Interviewer: Which surface of the target does this nanobody cover?

Designer: A patch of helices and adjoining loops on a DNA helicase DnaB-like N-terminal domain-containing protein from Candidatus Portnoybacteria. All structures and outcomes here come from computation rather than measurement.

Interviewer: The target sequence is: MKKGKREGEEIKTIDFIRKIPPQAVEAEIVLLQTIFFDNQVASEARDIISDSGEEFYRHAHEIIYRAMISILKRGGTIDLITLIDELRRQDKLDTVGGTYYLDQLFLKEAPTMKTAEYCPANAEHYAHIIVQKYLLRKIISIGWEVIERANNEDEMRVIISKMRKIKTMIDELIVEVKRRA

The starting nanobody, numbered sequentially rather than by an antibody scheme, is: QVQLVESGGGVVQTGDSLMLSCTVSGHTLSVFESGWFRQTPRKQREFVAAINTFEGSTIYGNSVKGRFTVSRDNAKNMVYLRMNSLKPEDTAVYFCAVSRNWGIFLTPAGEYHYWGQGTQVTVSS

This is the structural model for those sequences.
Amino acid sequence: MKKGKREGEEIKTIDFIRKIPPQAVEAEIVLLQTIFFDNQVASEARDIISDSGEEFYRHAHEIIYRAMISILKRGGTIDLITLIDELRRQDKLDTVGGTYYLDQLFLKEAPTMKTAEYCPANAEHYAHIIVQKYLLRKIISIGWEVIERANNEDEMRVIISKMRKIKTMIDELIVEVKRRA
Amino acid sequence: QVQLVESGGGVVQTGDSLMLSCTVSGHTLSVFESGWFRQTPRKQREFVAAINTFEGSTIYGNSVKGRFTVSRDNAKNMVYLRMNSLKPEDTAVYFCAVSRNWGIFLTPAGEYHYWGQGTQVTVSS
């Protein structure tokens, strides 16, 4: 039984989305590590990445980043103990992968530790890469919405309404990009 | 903000079928992966099923494969879980969840950004 009316285009859309999501998970890891071991780096990251951490591709990294910011806002110091305590307080420790994942990120013997990438001077660069990938994902999501709306309309007035919604999404993204410039 | 509201829970008998619904509202244009999780009072949330918004591919937890079906109505922003051949061990609070991202691992709860409040399903012997 055929899937929908445009199986060939559905396959291309699936392959595009599945195979090429813009993301910089390694930059996320290194940025979090840099903040963890040099807490003052957080002020540079916060100029570029929002305090919500929405720019992170990994939701676990978003949550960890927010927890780090919360600790610093209260005048605390980030270390493994305070980070675990803060994530427990937020009821998010299991969500990020527990102490196991935090050990993998922040213990000096962890496989993710790379001395050359562990440089505070590069924190702004990593933050910009993370934001760039986030914005590219937003562009792709708009493209996906265009495809979805085009595949499901039946009447001209519905087409016009869908076009207006897409324009609004584009305008909002342009505003967001300009705000960050 | 994305809000999720589950409905369709209740008390049923062993062998019965039940369909759960999840209404996704708010800023829904960035919702890519949808999933169902369940939880009993003393366990971590267990992955039940997930569906991709565009391609419609699905994945199921081993304990429900062959009995449960996840589906999505993009026009209505609804996610469904049809549960057949229910067993007492299916008794749990069922949660709908969605992610802003694609290409994620679908089974870890931590990959999902927005969660519903849950609906109780109880399967009597």

What do W102F and G103M do in the binder's CDR3?

Designer: The design ranks far worse. W102 rests against target P21, R137 and I140, and its backbone hydrogen-bonds to target Y57, which G103 grazes. The mutant has no reliable pose, so I can only suspect that a smaller ring or a crowded glycine position spoils the fit.

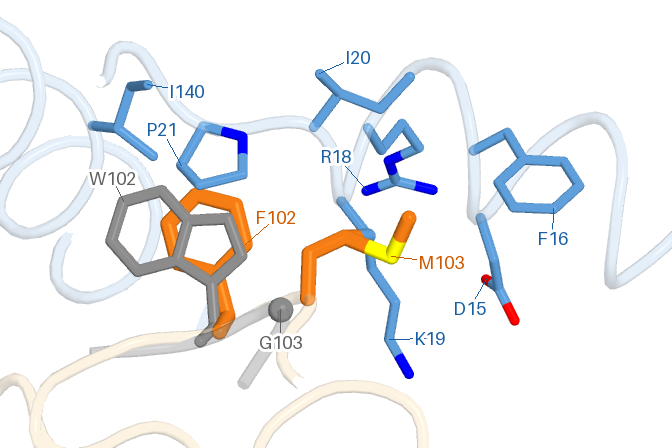
W102F and G103M near target R18, P21 and I140, with old side chains gray, new ones orange and target residues blue. Dashes in these pictures mark polar contacts in a single prediction; the text goes by what most predictions agree on, which may be fewer bonds.

Interviewer: And S57G, in CDR2?

Designer: It also ranks far worse. Binder S57 hydrogen-bonds to target R18, and with glycine no dependable pose emerges. Losing the hydroxyl or loosening the backbone could be responsible.

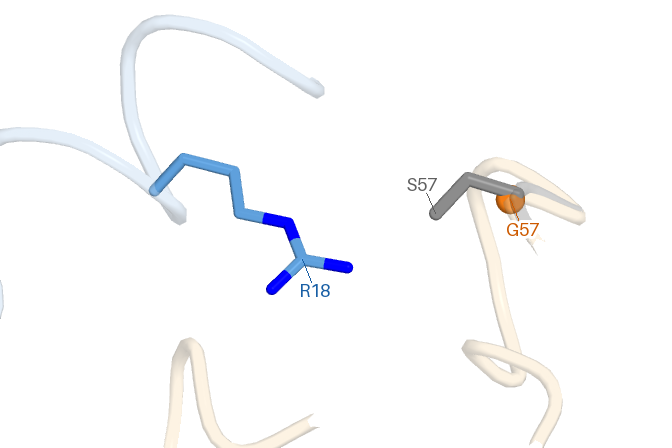
S57G laid onto the parent's pose, beside target R18.

Interviewer: What about W102V with I104S?

Designer: Much worse in rank, and the binder cannot be placed with confidence. I104 only brushes target Y57, so valine's short reach compared with tryptophan seems the likelier cause, though the mutations aren't separated.

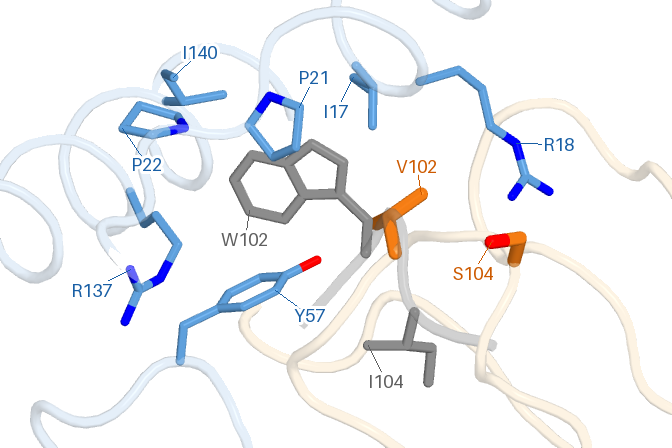
W102V and I104S laid onto the parent's pose, near target P21, Y57, R137 and I140.

Interviewer: How do F54W and W102Y fare?

Designer: They rank far worse. In the parent sequence, CDR2's F54 lies against target W144. Both positions stay aromatic, yet the pose becomes uncertain, suggesting that ring size or polarity matters at one or both.

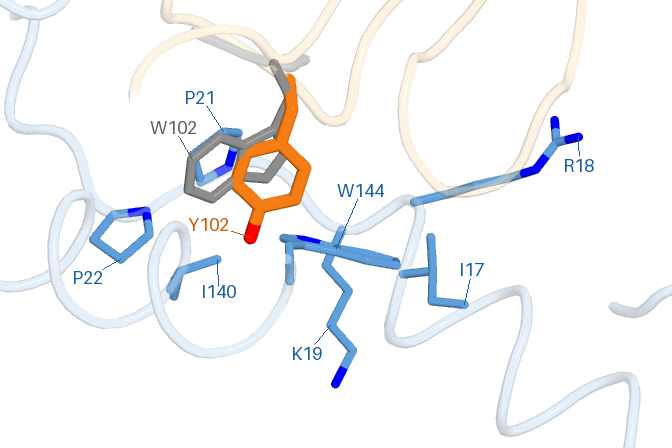
W102Y among target P21, I140 and W144.

Interviewer: What happens with L29V and F32L in CDR1?

Designer: This design ranks better and becomes the parent sequence. V29 only skims target E145, where leucine packed, and L32 keeps target S141 but gives up W144. Elsewhere, binder F54, E55 and W102 gain contact with target E145, R18 and W144, respectively. Smaller CDR1 side chains may let the other loops settle closer.

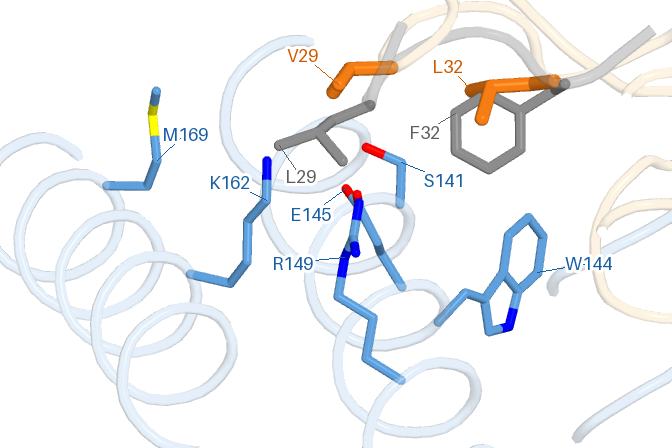
L29V and F32L beside target S141, W144 and E145.

Interviewer: And T107K with P108L, in CDR3?

Designer: The pair ranks better and is carried forward. Neither position holds steady contact with the target, before or after, but the pose moves. Binder T28 now touches and hydrogen-bonds to target E145, and V31 meets target W144, while L32 leaves target S141 and F54 leaves target E145 and E148. The benefit looks indirect, perhaps through loop shape.

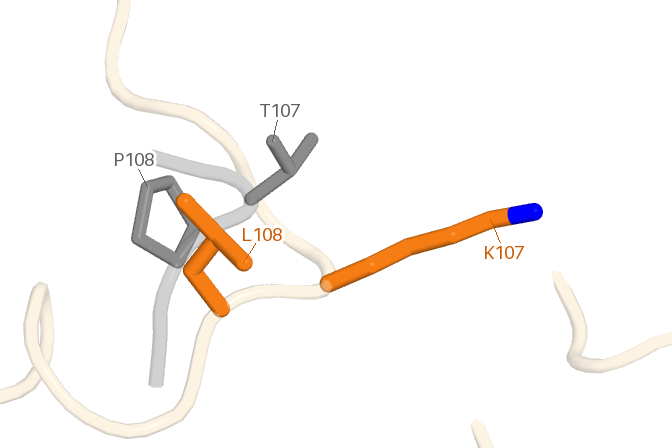
T107K and P108L, with no target residue close enough to draw.

Interviewer: What comes of W102M and E111Q?

Designer: A far worse ranking, with no trustworthy pose. Methionine lacks tryptophan's broad ring, and glutamine lacks the charge behind E111's salt bridge to target R58. Either loss could matter.

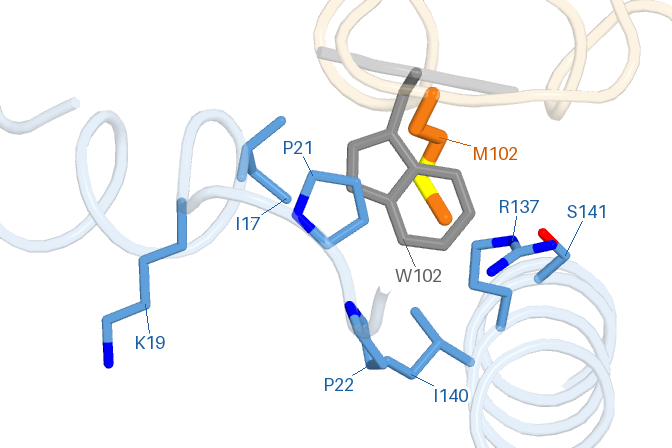
W102M laid onto the parent's pose, near target P21, R137 and I140.

Interviewer: How about F54L with G110S?

Designer: That ranks far worse. L54 keeps target W144 and adds E145, while S110 keeps the backbone hydrogen bond to target H59 and adds contact with T95. The binder shifts and gains packing through L32, W102 and F105, but T28 loses target E145 and V31 loses target W144. Those CDR1 losses may outweigh the gains.

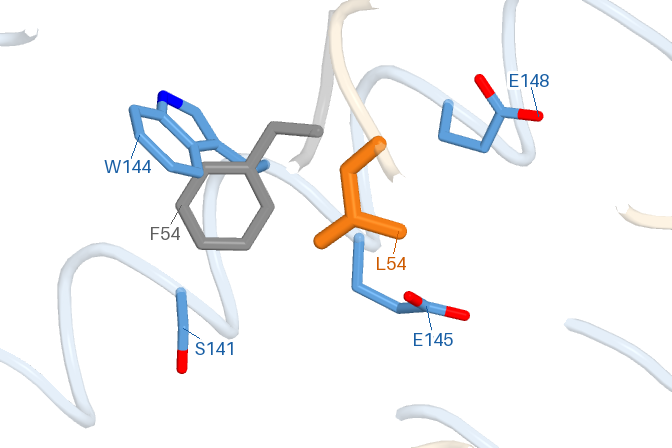
F54L near target W144 and E145, with the old binder laid onto the new pose.

Interviewer: And T53A alone?

Designer: It ranks better, so A53 joins the parent sequence. By this stage the CDR2 threonine has no lasting contact with the target, and neither does alanine. The contacts don't explain the gain.

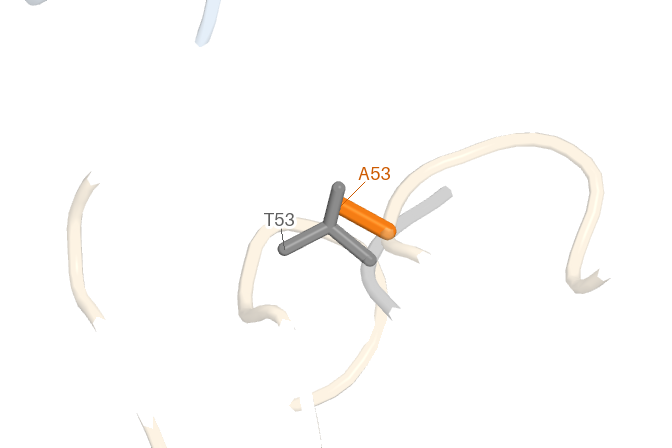
T53A, with no target residue near enough to show.

Interviewer: What does F54I do next door?

Designer: The design ranks worse. Isoleucine still meets target W144, but the pose changes, costing binder S30 its hydrogen bond to target E148 and V31 its contact with target S141. A flat ring may seat against tryptophan better than a branched chain does.

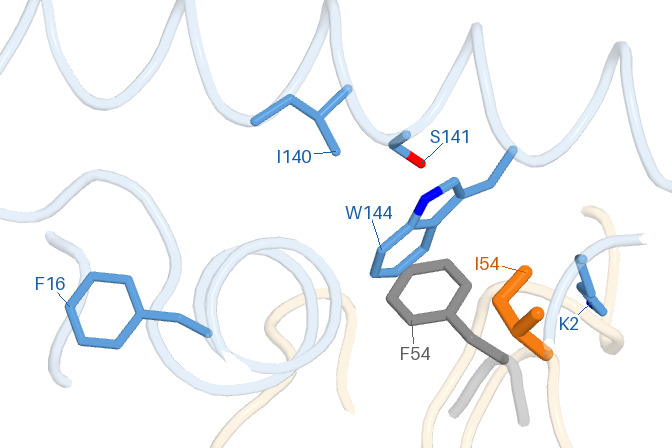
F54I near target I140, S141 and W144.

Interviewer: And N52M together with F54D?

Designer: They rank far worse. Position 52 makes no stable contact either way. D54 stays against target W144, but the binder moves: S30 and framework N74 lose their hydrogen bonds to target E148, and V31 leaves target S141. A carboxylate is plausibly a poor partner for that aromatic surface, although N52M may contribute.

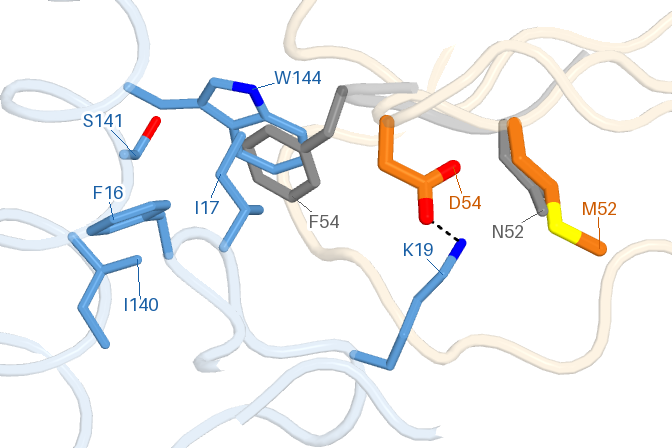
F54D and N52M near target F16, I140 and W144.

Interviewer: Where does S30Y with W102V land?

Designer: It ranks far worse, and no convincing pose appears. The mutations remove both the serine that bonds to target E148 and the large ring against target P21, R137 and I140.

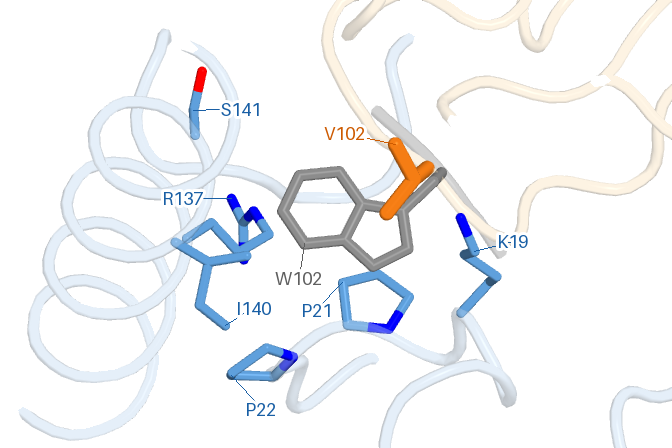
W102V beside target P21, R137 and I140.

Interviewer: What about T28I and N101S?

Designer: Again the ranking is far worse. I28 loses threonine's hold on target E145. N101 hydrogen-bonds to target R137 and the backbone of target Y57, whereas the shorter serine merely rests against Y57. The pose also shifts, parting N74 from target E148. Lost hydrogen bonds are a likely cause, but I can't divide the blame.

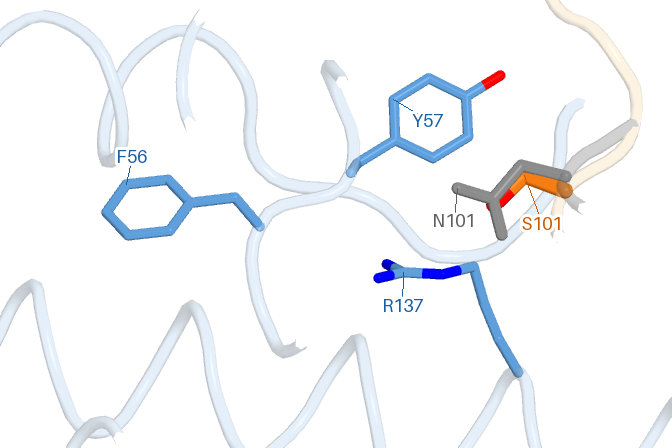
N101S with target F56, Y57 and R137.

Interviewer: And S30Y by itself?

Designer: It ranks worse. Tyrosine trades the hydrogen bond to target E148 for packing along W144, E145 and E148. Binder V31 loses target W144, though W102 gains a hydrogen bond to the backbone of target R18. The drop is smaller than with W102V added, which points to a separate cost for that mutation.

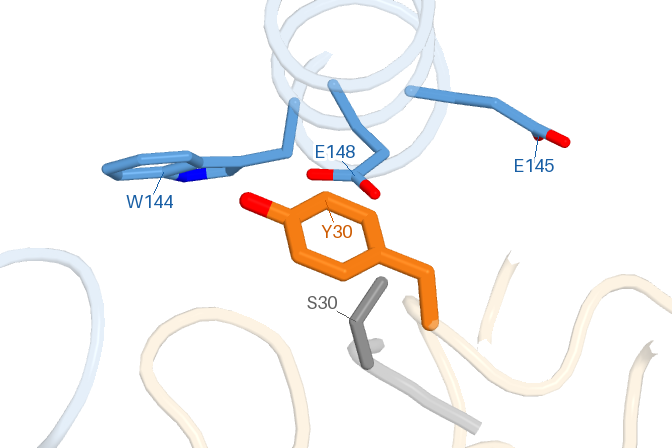
S30Y beside target W144, E145 and E148.

Interviewer: How does N101D do?

Designer: Far worse than the parent sequence. Aspartate still touches target Y57 and forms a salt bridge with target R137, but loses the hydrogen bond to Y57's backbone. New bonds from binder R100 and W102 to the backbones of target E54 and R18 don't rescue the ranking. Asparagine's amide can donate a hydrogen bond where aspartate cannot, which may be what counts.

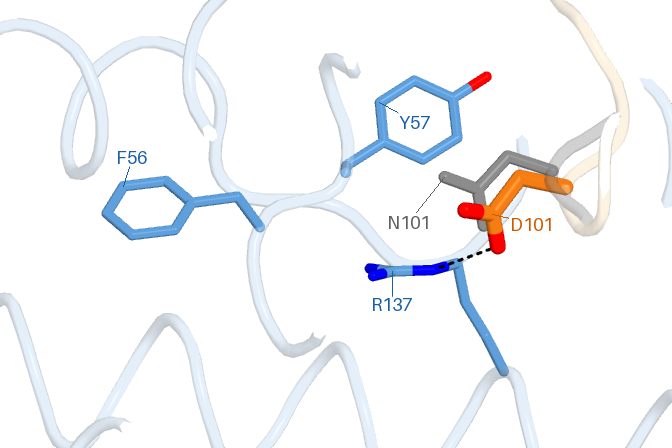
N101D beside target F56, Y57 and R137.

Interviewer: What follows from V31I and F54Y?

Designer: That design ranks much worse. I31 keeps target S141 and W144 but loses E145, Y54 stays on target W144, and the pose moves. The extra methylene or hydroxyl may be hard to accommodate, but the contacts hardly explain so large a drop.

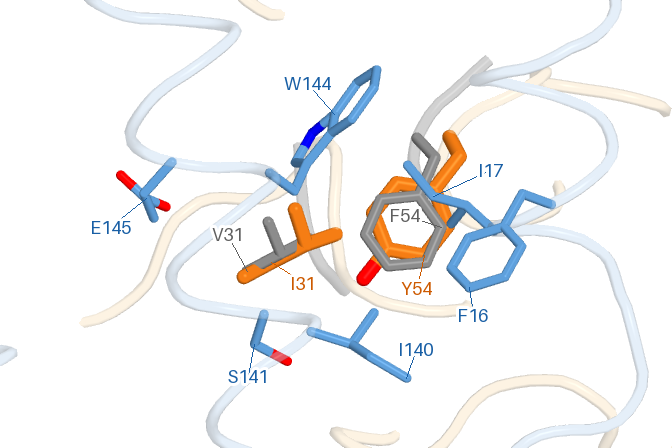
V31I and F54Y near target S141, W144 and E145.

Interviewer: And W102F with I104M?

Designer: This pair ranks worse. F102 retains tryptophan's contacts and adds target R18, while position 104 goes from grazing target Y57 to bonding with it through the binder backbone. Binder F54 and E55 also engage target R18, the latter by a salt bridge. Perhaps the smaller ring fills the site less well, though methionine could also be responsible.

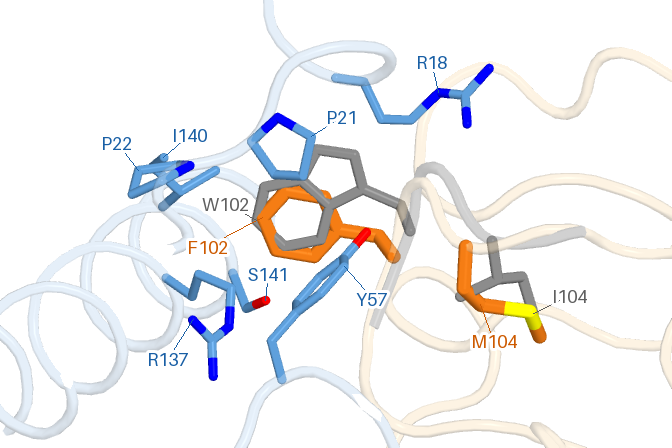
W102F and I104M near target R18, P21, Y57, R137 and I140.

Interviewer: Which design is best overall?

Designer: The one carrying L29V, F32L, T53A, T107K and P108L. It ranks far better than the start, with a confidently predicted interface. Its sequence is: QVQLVESGGGVVQTGDSLMLSCTVSGHTVSVLESGWFRQTPRKQREFVAAINAFEGSTIYGNSVKGRFTVSRDNAKNMVYLRMNSLKPEDTAVYFCAVSRNWGIFLKLAGEYHYWGQGTQVTVSS

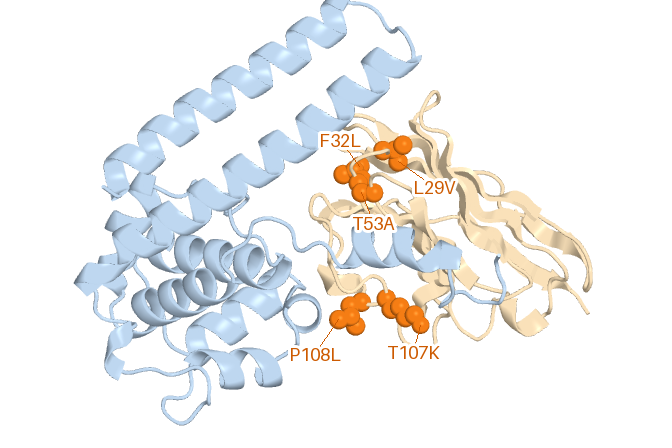
The final complex, with the target pale blue, the binder pale orange and side chains that differ from the start as orange spheres.

Interviewer: So what does this target want from a binder?

Designer: The predictions favor a CDR3 with tryptophan at 102, against target P21, R137 and I140, and asparagine at 101, bonding to target Y57 and R137. Around them, R100 and E111 form salt bridges with target E62 and R58. The backbone of G103 bonds to target Y57, and those of G110 and Y112 bond to target H59, where binder H113 also rests.

Along the target helix bearing W144, they favor phenylalanine at binder position 54 and a compact valine at 31, with small polar side chains nearby: T28 for target E145, and S30 and N74 for target E148.

They argue against valine at 102, aspartate at 101, isoleucine at 54, tyrosine at 30 and, at least in the starting design, glycine at 57. Every other replacement at 54 or 102 also ranks worse, though always alongside a second mutation. The predicted gains come from trimming or altering neighboring positions while leaving the central side chains intact.